# Helical minibinder recognition of endoribonuclease YbeY

The surface that this binder covered on YbeY, an endoribonuclease from a Gammaproteobacteria bacterium, comprised one face of a helix, neighboring strands and short loops. It mixed aromatic and aliphatic side chains with charged ones, mostly acidic.

Target sequence: MLRPPTVDIQWVADRTCLDVSDDDIVEWINACSIETGQTNMEVAVRIVDENEIADLNRQYRDKSSPTNVLSFDNGALDESGKVLLGDIVICASVVSDEAEKQGKLASAHFAHMLVHGFLHLSGHDHLDELDAKKMEAVEVKILGVIGITDPYIENNG

Starting binder, 65 residues: MSKSFKDEAFEAIKEFFEELREIAFEYLEENGLDSPENKKRVKKKLKRAQIQSFMKVYDIDRLLQ

Computed backbone of the complex, before any changes:
């Protein structure tokens, strides 16, 4: 019997700007789990304000990490053998502001950040152009499964 | 001026995990397990724990508001 992923959702910032429900997050993590083969696992999704994410970024930022999402991988097993995949920390206000500037729905941009963070926990990276293209391709595939258009398409040639 | 709870707690957490990392590396060396790969794994596990501690500090700090 397949075990669904466990999603620990921590809303510590105002969620009204995102128009995202807990059921949305669970659905999107399920899609990530299926596509990456990361099953029998737990992931924490923490939605924070700018002050918290800036402090976390400052204390432990990778030289290349932006402030809209941070991922902290784990890989440990709990007592039942479930993989504690890690934490995805997303800044509600930054995501909302970016979505507005890009003409996207806040929910679509949040979903993109969530998928992006999940792929980092799964061992993907974007340190060079080839790795970035591989990661983007997986992101687009997952977003397509959940009904969100390719965020990397440029509209005009 | 006195430091805030958050600032004091962050400093204490950084000092604790630095000491813990040094202890862990000493034990790796004593047991012949100090490969670069093992050191990287230890650093990663401790970094994750440290980040979790910072989040707990934030949760407590919000309660104090």

All structures and outcomes here were computed, and none was measured in a laboratory. Each mutant was built from the best design so far, called the current lead, and compared with it. Substitutions always belong to the binder, and target residues are identified as such.

## 1. K44F and M55I

Both positions lay on the binder's second helix. K44 formed a salt bridge with target D73, and M55 rested against target R46, L56, F72 and D87. Predicted binding was diminished by the pair. No reliable pose emerged, leaving the lost charge and the shorter, branched side chain as possible causes.

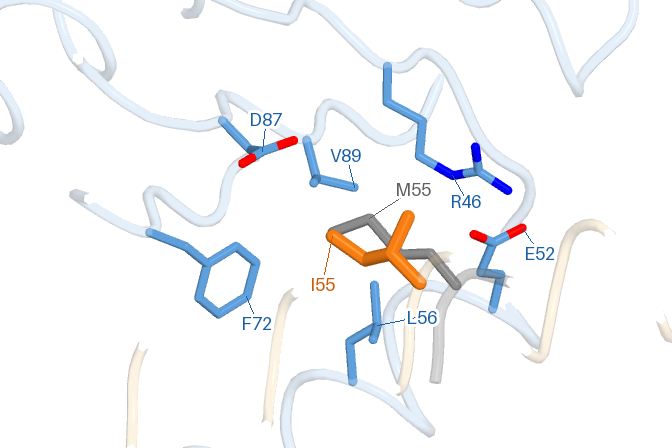
M55I near target R46, L56, F72 and D87, with the old side chain gray, the new one orange and target residues blue. These views use one predicted model apiece and draw its polar contacts as dashes; the discussion ignores those that don't recur across predictions.

## 2. I51L and M55Y

I51 lay against target Y60 and F72, a helical turn from M55 and its contacts around target R46. The mutant was predicted to associate far more readily and became the current lead. L51 kept the aromatic contacts and reached target D87. Y55 touched target R46 and V89, with a backbone hydrogen bond to the former, and also hydrogen-bonded to target D87. Tyrosine probably suited this partly polar site, although the pair shared the credit.

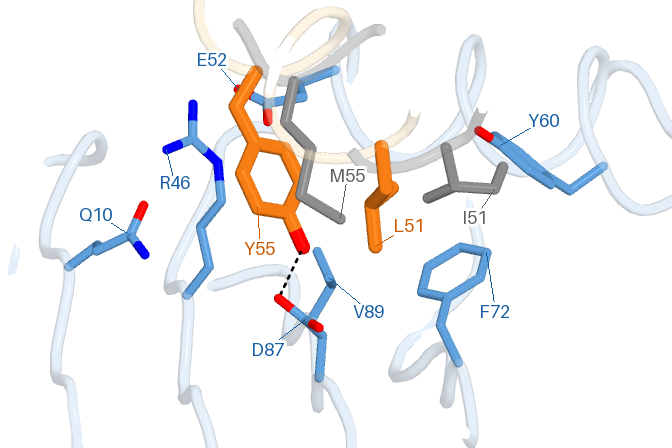
I51L and M55Y with target R46, Y60, F72, D87 and V89.

## 3. K45L and L51A

K45 grazed target L77, whereas L51 nestled against target Y60, F72 and D87. With both substitutions, the binder was expected to hold the target far less firmly. Its placement became uncertain, perhaps because alanine was too small to cover the aromatic patch.

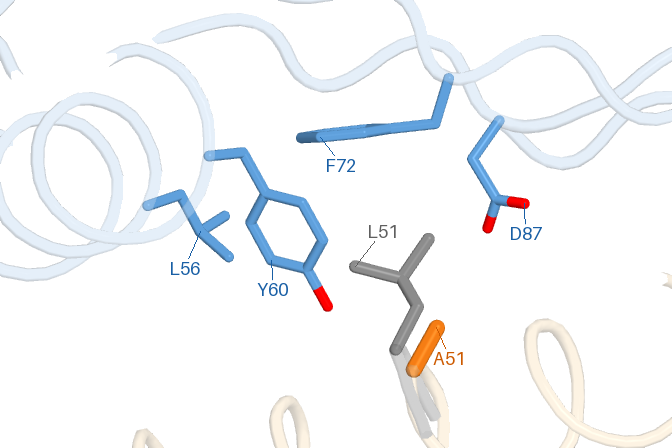
L51A laid onto the earlier design's pose, beside target Y60, F72 and D87.

## 4. F10R and D59Q

F10, on the first helix, leaned on target D55, while binder D59 paired with target R46. The mutant was a much weaker predicted binder, without a dependable pose. Neutralizing the salt bridge or replacing the ring with a charge could have been responsible.

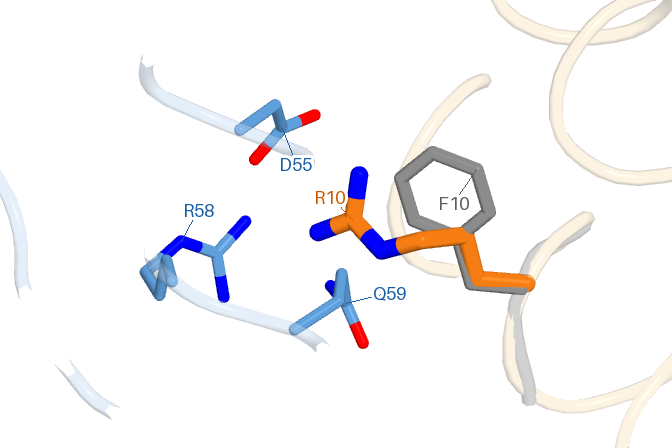
F10R laid onto the earlier design's pose, near target D55, R58 and Q59.

## 5. K47N and Y55I

K47 engaged both the backbone and carboxylate of target D73, and Y55 spanned target R46, V89 and D87. Computed binding was greatly diminished, and no convincing arrangement was found. Asparagine lacked lysine's reach and charge, and isoleucine lacked tyrosine's hydroxyl, so either might have mattered.

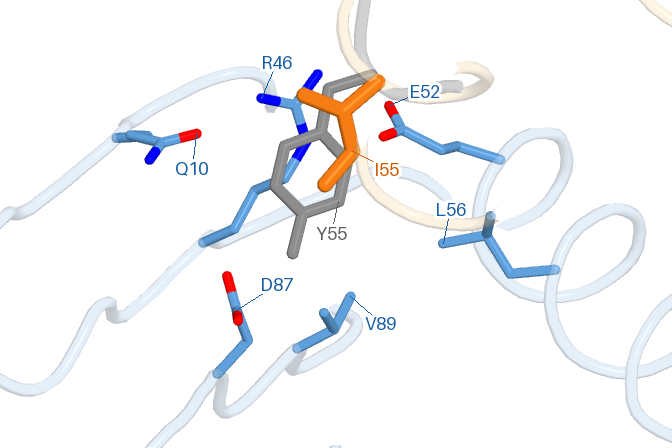
Y55I with target R46, D87 and V89.

## 6. K47A and R48E

K47 bound target D73, while R48 lay against target L84 and formed a salt bridge with target D87. Association was predicted to occur far less readily. A47 made no lasting contact, and E48 retained only target L84. Removing positive charges and adding a negative one probably suited this acidic region poorly.

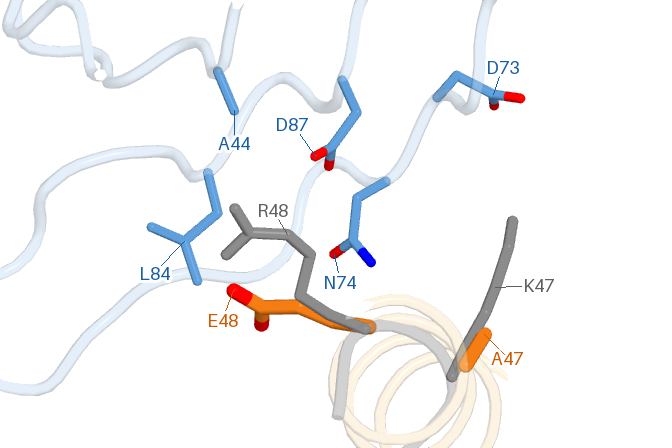
K47A and R48E near target D73, L84 and D87.

## 7. Y58H

Binder Y58 rested on E52, D55 and L56 of the target helix. With Y58H, the modelled binder held the target more firmly, and this became the current lead. H58 stayed against target E52 and D55 and hydrogen-bonded to the latter, while binder F54 picked up target L56. The smaller polar ring may have fitted better between the acids.

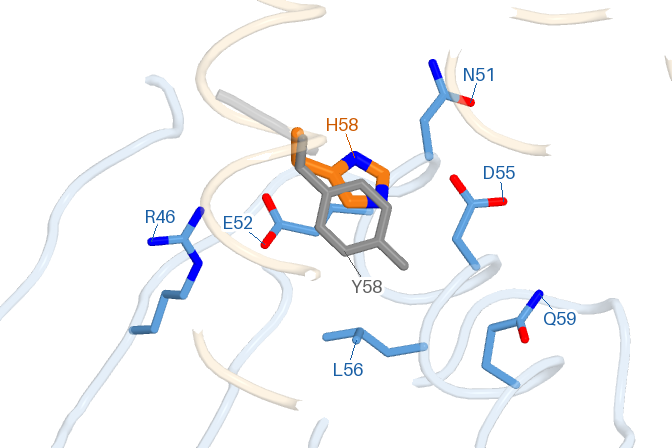
Y58H beside target E52, D55 and L56.

## 8. K44S and L51H

K44 ran along target N74, G75 and A76, making backbone hydrogen bonds, and L51 covered target Y60 and F72. This mutant was predicted to be a far weaker binder and had no trustworthy pose. Shortening the lysine or putting a polar ring on the aromatic patch could explain the decline.

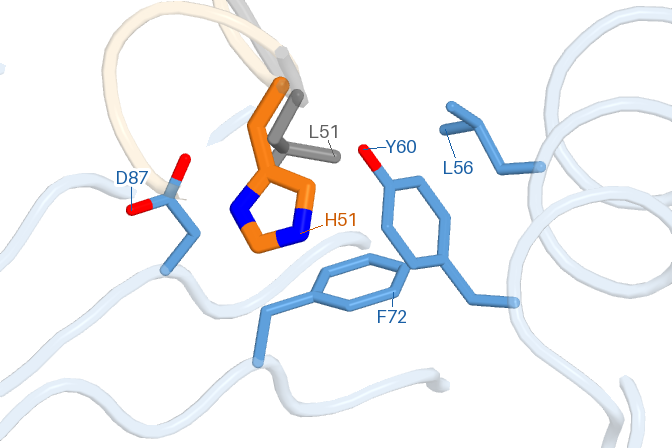
L51H with target Y60, F72 and D87.

## 9. K14H and R62T

K14 hydrogen-bonded to target Q59. R62 touched target V12 and formed salt bridges with target D49 and E52, despite the nearby positive charge of target R46. Predicted binding fell sharply. H14 preserved its hydrogen bond, but T62 had no stable partner, which made the missing arginine the likelier cause.

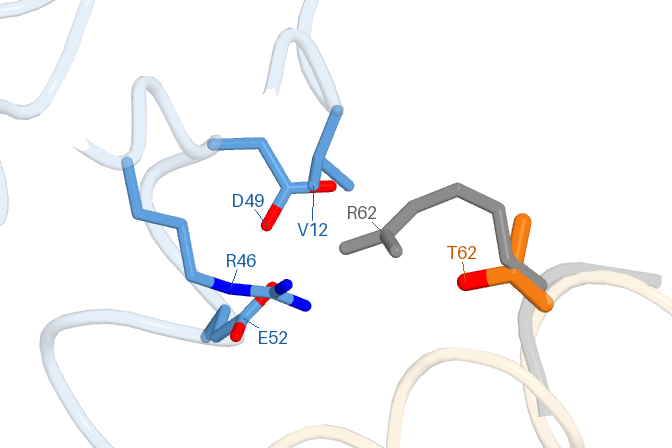
R62T near target V12, R46, D49 and E52.

## 10. F10H and K47E

F10 lay across target D55 and Q59, and K47 paired with target D73. The mutant was expected to associate less readily. H10 only brushed its former partners, and E47 merely skimmed target Y60. Binder K44 took over the salt bridge to target D73 but left target G75 and A76, apparently an incomplete compensation.

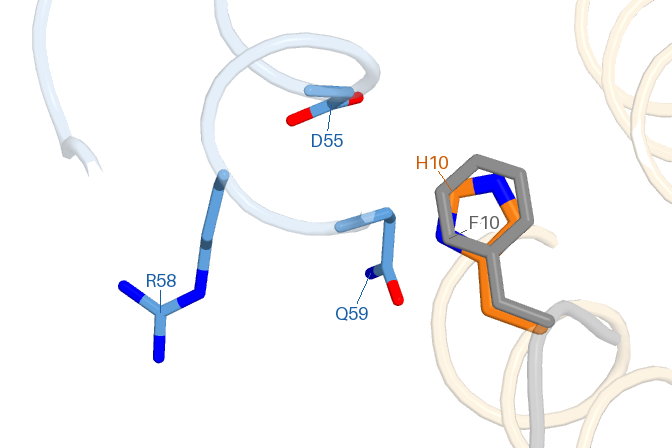
F10H beside target D55, R58 and Q59.

## 11. K14G and Y55Q

K14 hydrogen-bonded to target Q59, while Y55 contacted target R46, V89 and D87. In the prediction, the mutant held the target far less firmly and lacked a well-defined pose. Glycine may have loosened the first helix, and glutamine offered hydrogen bonding without a ring's broad surface.

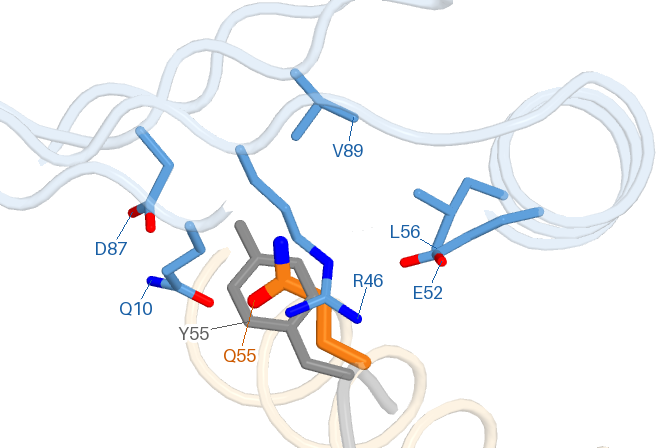
Y55Q with target R46, D87 and V89.

## 12. K44E and R62H

K44 followed target N74 through A76, and R62 bridged target D49 and E52. The mutant was a weaker binder by computation. E44 kept most of the lysine's contacts, whereas H62 scarcely reached target V12 and D49. The lost salt bridges were a plausible cause, though the charge reversal may have contributed.

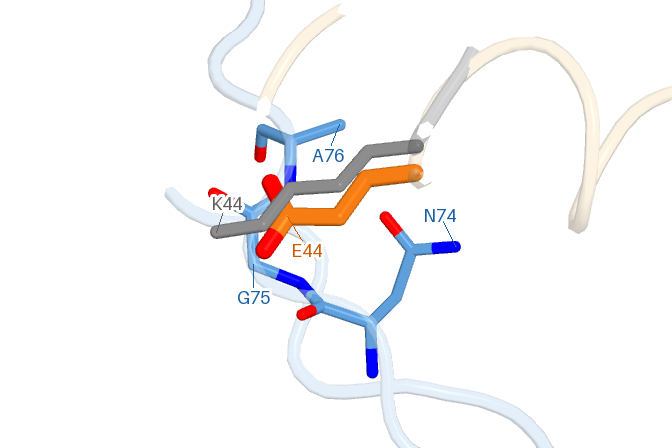
K44E along target N74, G75 and A76.

## 13. K6V and K47R

K6 formed a salt bridge with target D55, and K47 bound target D73 through backbone and side chain. Predicted binding was enhanced, and both substitutions passed into the current lead. V6 hardly touched target D55, R47 kept only the hydrogen bond to the target backbone, and binder K14 now rested against target Q59 without hydrogen-bonding. These contacts did not explain the gain.

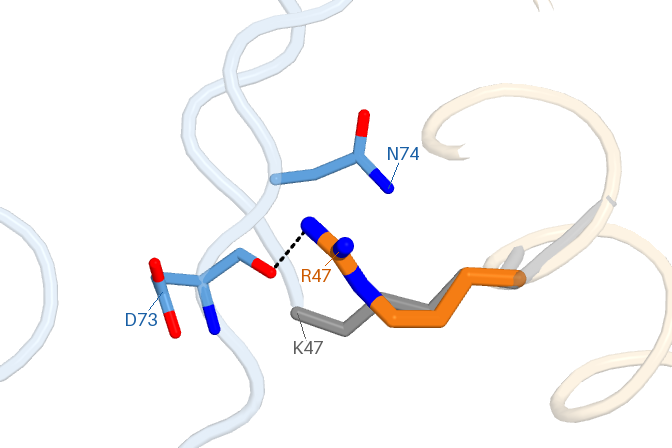
K47R beside target D73 and N74.

## 14. V6K and F54Y

V6 was at the fringe of target D55, while F54 sat against target L56, Q59 and Y60. The mutant was predicted to associate less readily. K6 regained its salt bridge and Y54 added a hydrogen bond to target Q59, but binder F10 and K14 lost contact with that glutamine. The new polar bonds may have displaced useful packing.

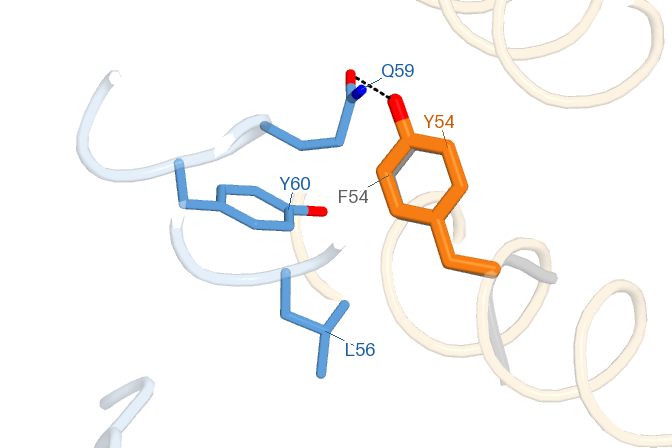
F54Y with target L56, Q59 and Y60.

## 15. L51Q

L51 contacted target Y60, F72 and D87. With L51Q, the binder was expected to hold the target much less firmly. Q51 remained against both rings and hydrogen-bonded to target Y60, but binder R48 lost its packing against target L84 and D87. This lone substitution suggested a preference for nonpolar bulk, consistent with the alanine and histidine mutants.

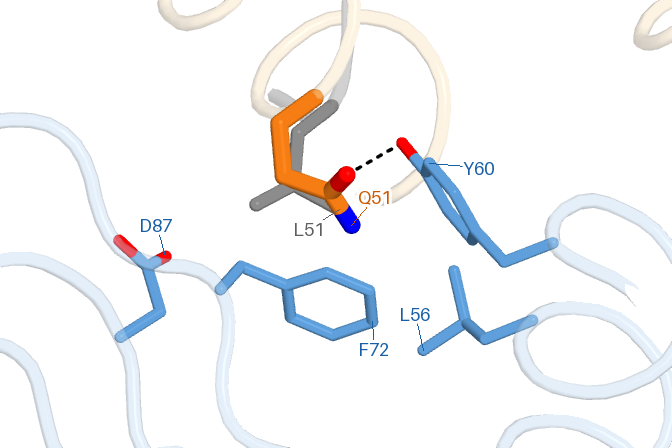
L51Q against target Y60, F72 and D87.

## 16. R48N

R48 lay along target L84 and paired with target D87. R48N was a far weaker predicted binder and could not be placed reliably. A short, neutral amide presumably replaced neither arginine's reach nor its charge.

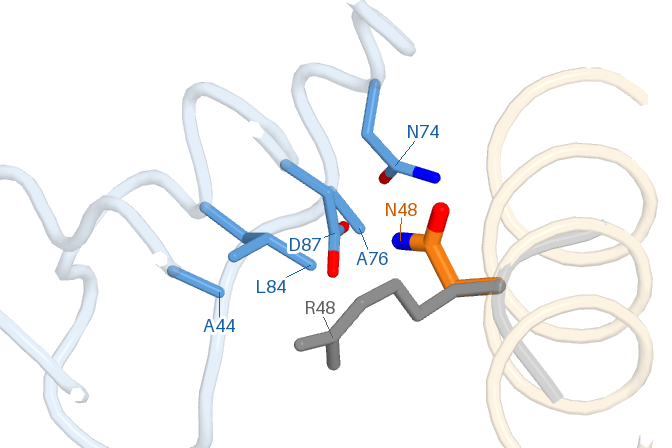
R48N laid onto the earlier design's pose, near target L84 and D87.

## 17. R48I

The same arginine, with its contacts to target L84 and D87, was changed to isoleucine. Modelled binding was greatly diminished. I48 touched target N74 instead, and binder K44 slipped off target G75 and A76. Together with the glutamate and asparagine mutants, this implied that the site needed a long, positive side chain.

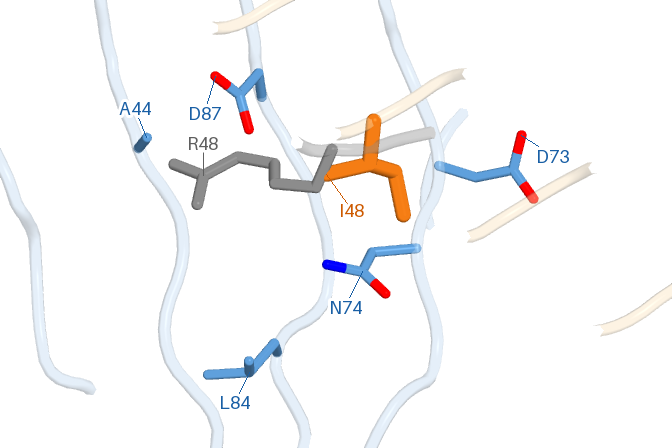
R48I among target N74, L84 and D87.

## 18. Y55M

Y55 lay against target R46 and V89 and hydrogen-bonded to target D87. With the original methionine restored, association was predicted to occur far less readily. M55 retained target R46 but lost the other partners. This isolated tyrosine's value, probably a ring and hydroxyl acting together, which isoleucine and glutamine also could not supply.

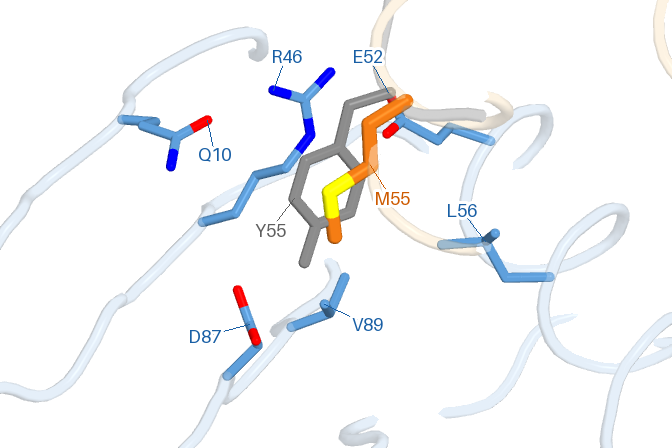
Y55M with target R46, D87 and V89.

## 19. R47F

R47 hydrogen-bonded to the backbone of target D73. With R47F, the computed binder held the target far less firmly. F47 settled against target Y60 and F72, while binder L51 lost target Y60. The ring seemingly competed with leucine while giving up the hydrogen bond that both lysine and arginine had provided.

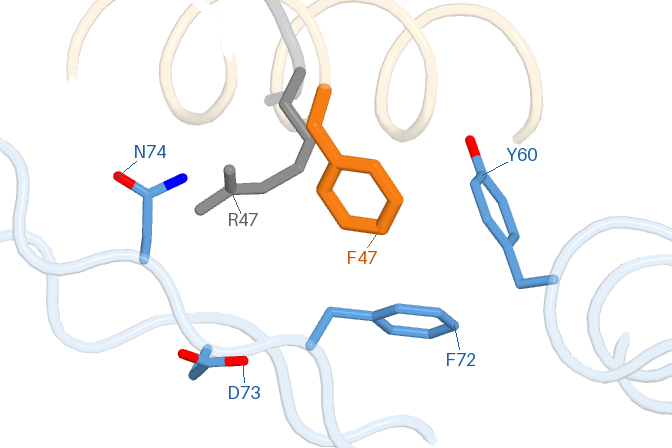
R47F near target Y60, F72 and D73.

## What the predictions favored

The best design carried K6V, K47R, I51L, M55Y and Y58H. It was predicted to bind far better than the starting design, through a confidently modelled interface.

Final binder: MSKSFVDEAFEAIKEFFEELREIAFEYLEENGLDSPENKKRVKKKLRRAQLQSFYKVHDIDRLLQ

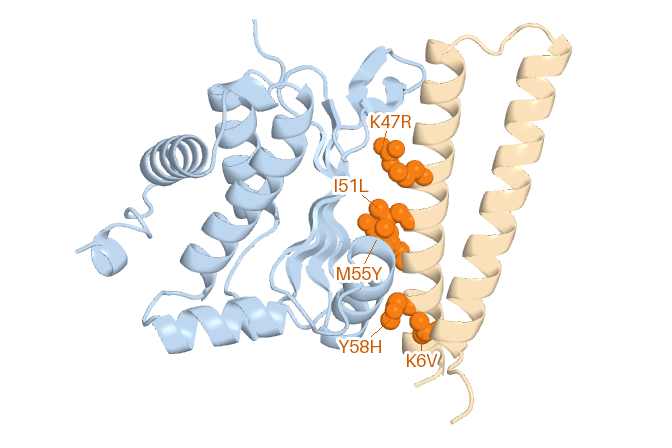
The whole final complex, with the target pale blue, the binder pale orange and side chains differing from the start as orange spheres.

The binder's second helix carried most of the interface. The predictions favored leucine at 51 against target Y60 and F72, tyrosine at 55 among target R46, V89 and D87, and histidine at 58 beside target E52 and D55. They also favored long, positive side chains at 47, toward the backbone of target D73, and at 48, toward target D87.

Evidence from paired substitutions was less certain, but supported keeping binder R62 near target D49 and E52, binder D59 opposite target R46, binder K44 along target N74 through A76, and binder F10 and F54 against the target helix.

The choices to avoid were small or polar residues at 51, loss of the tyrosine at 55, and neutral or acidic residues at 47 and 48. An added hydrogen bond or salt bridge did not ensure better predicted binding, particularly when neighboring packing was lost.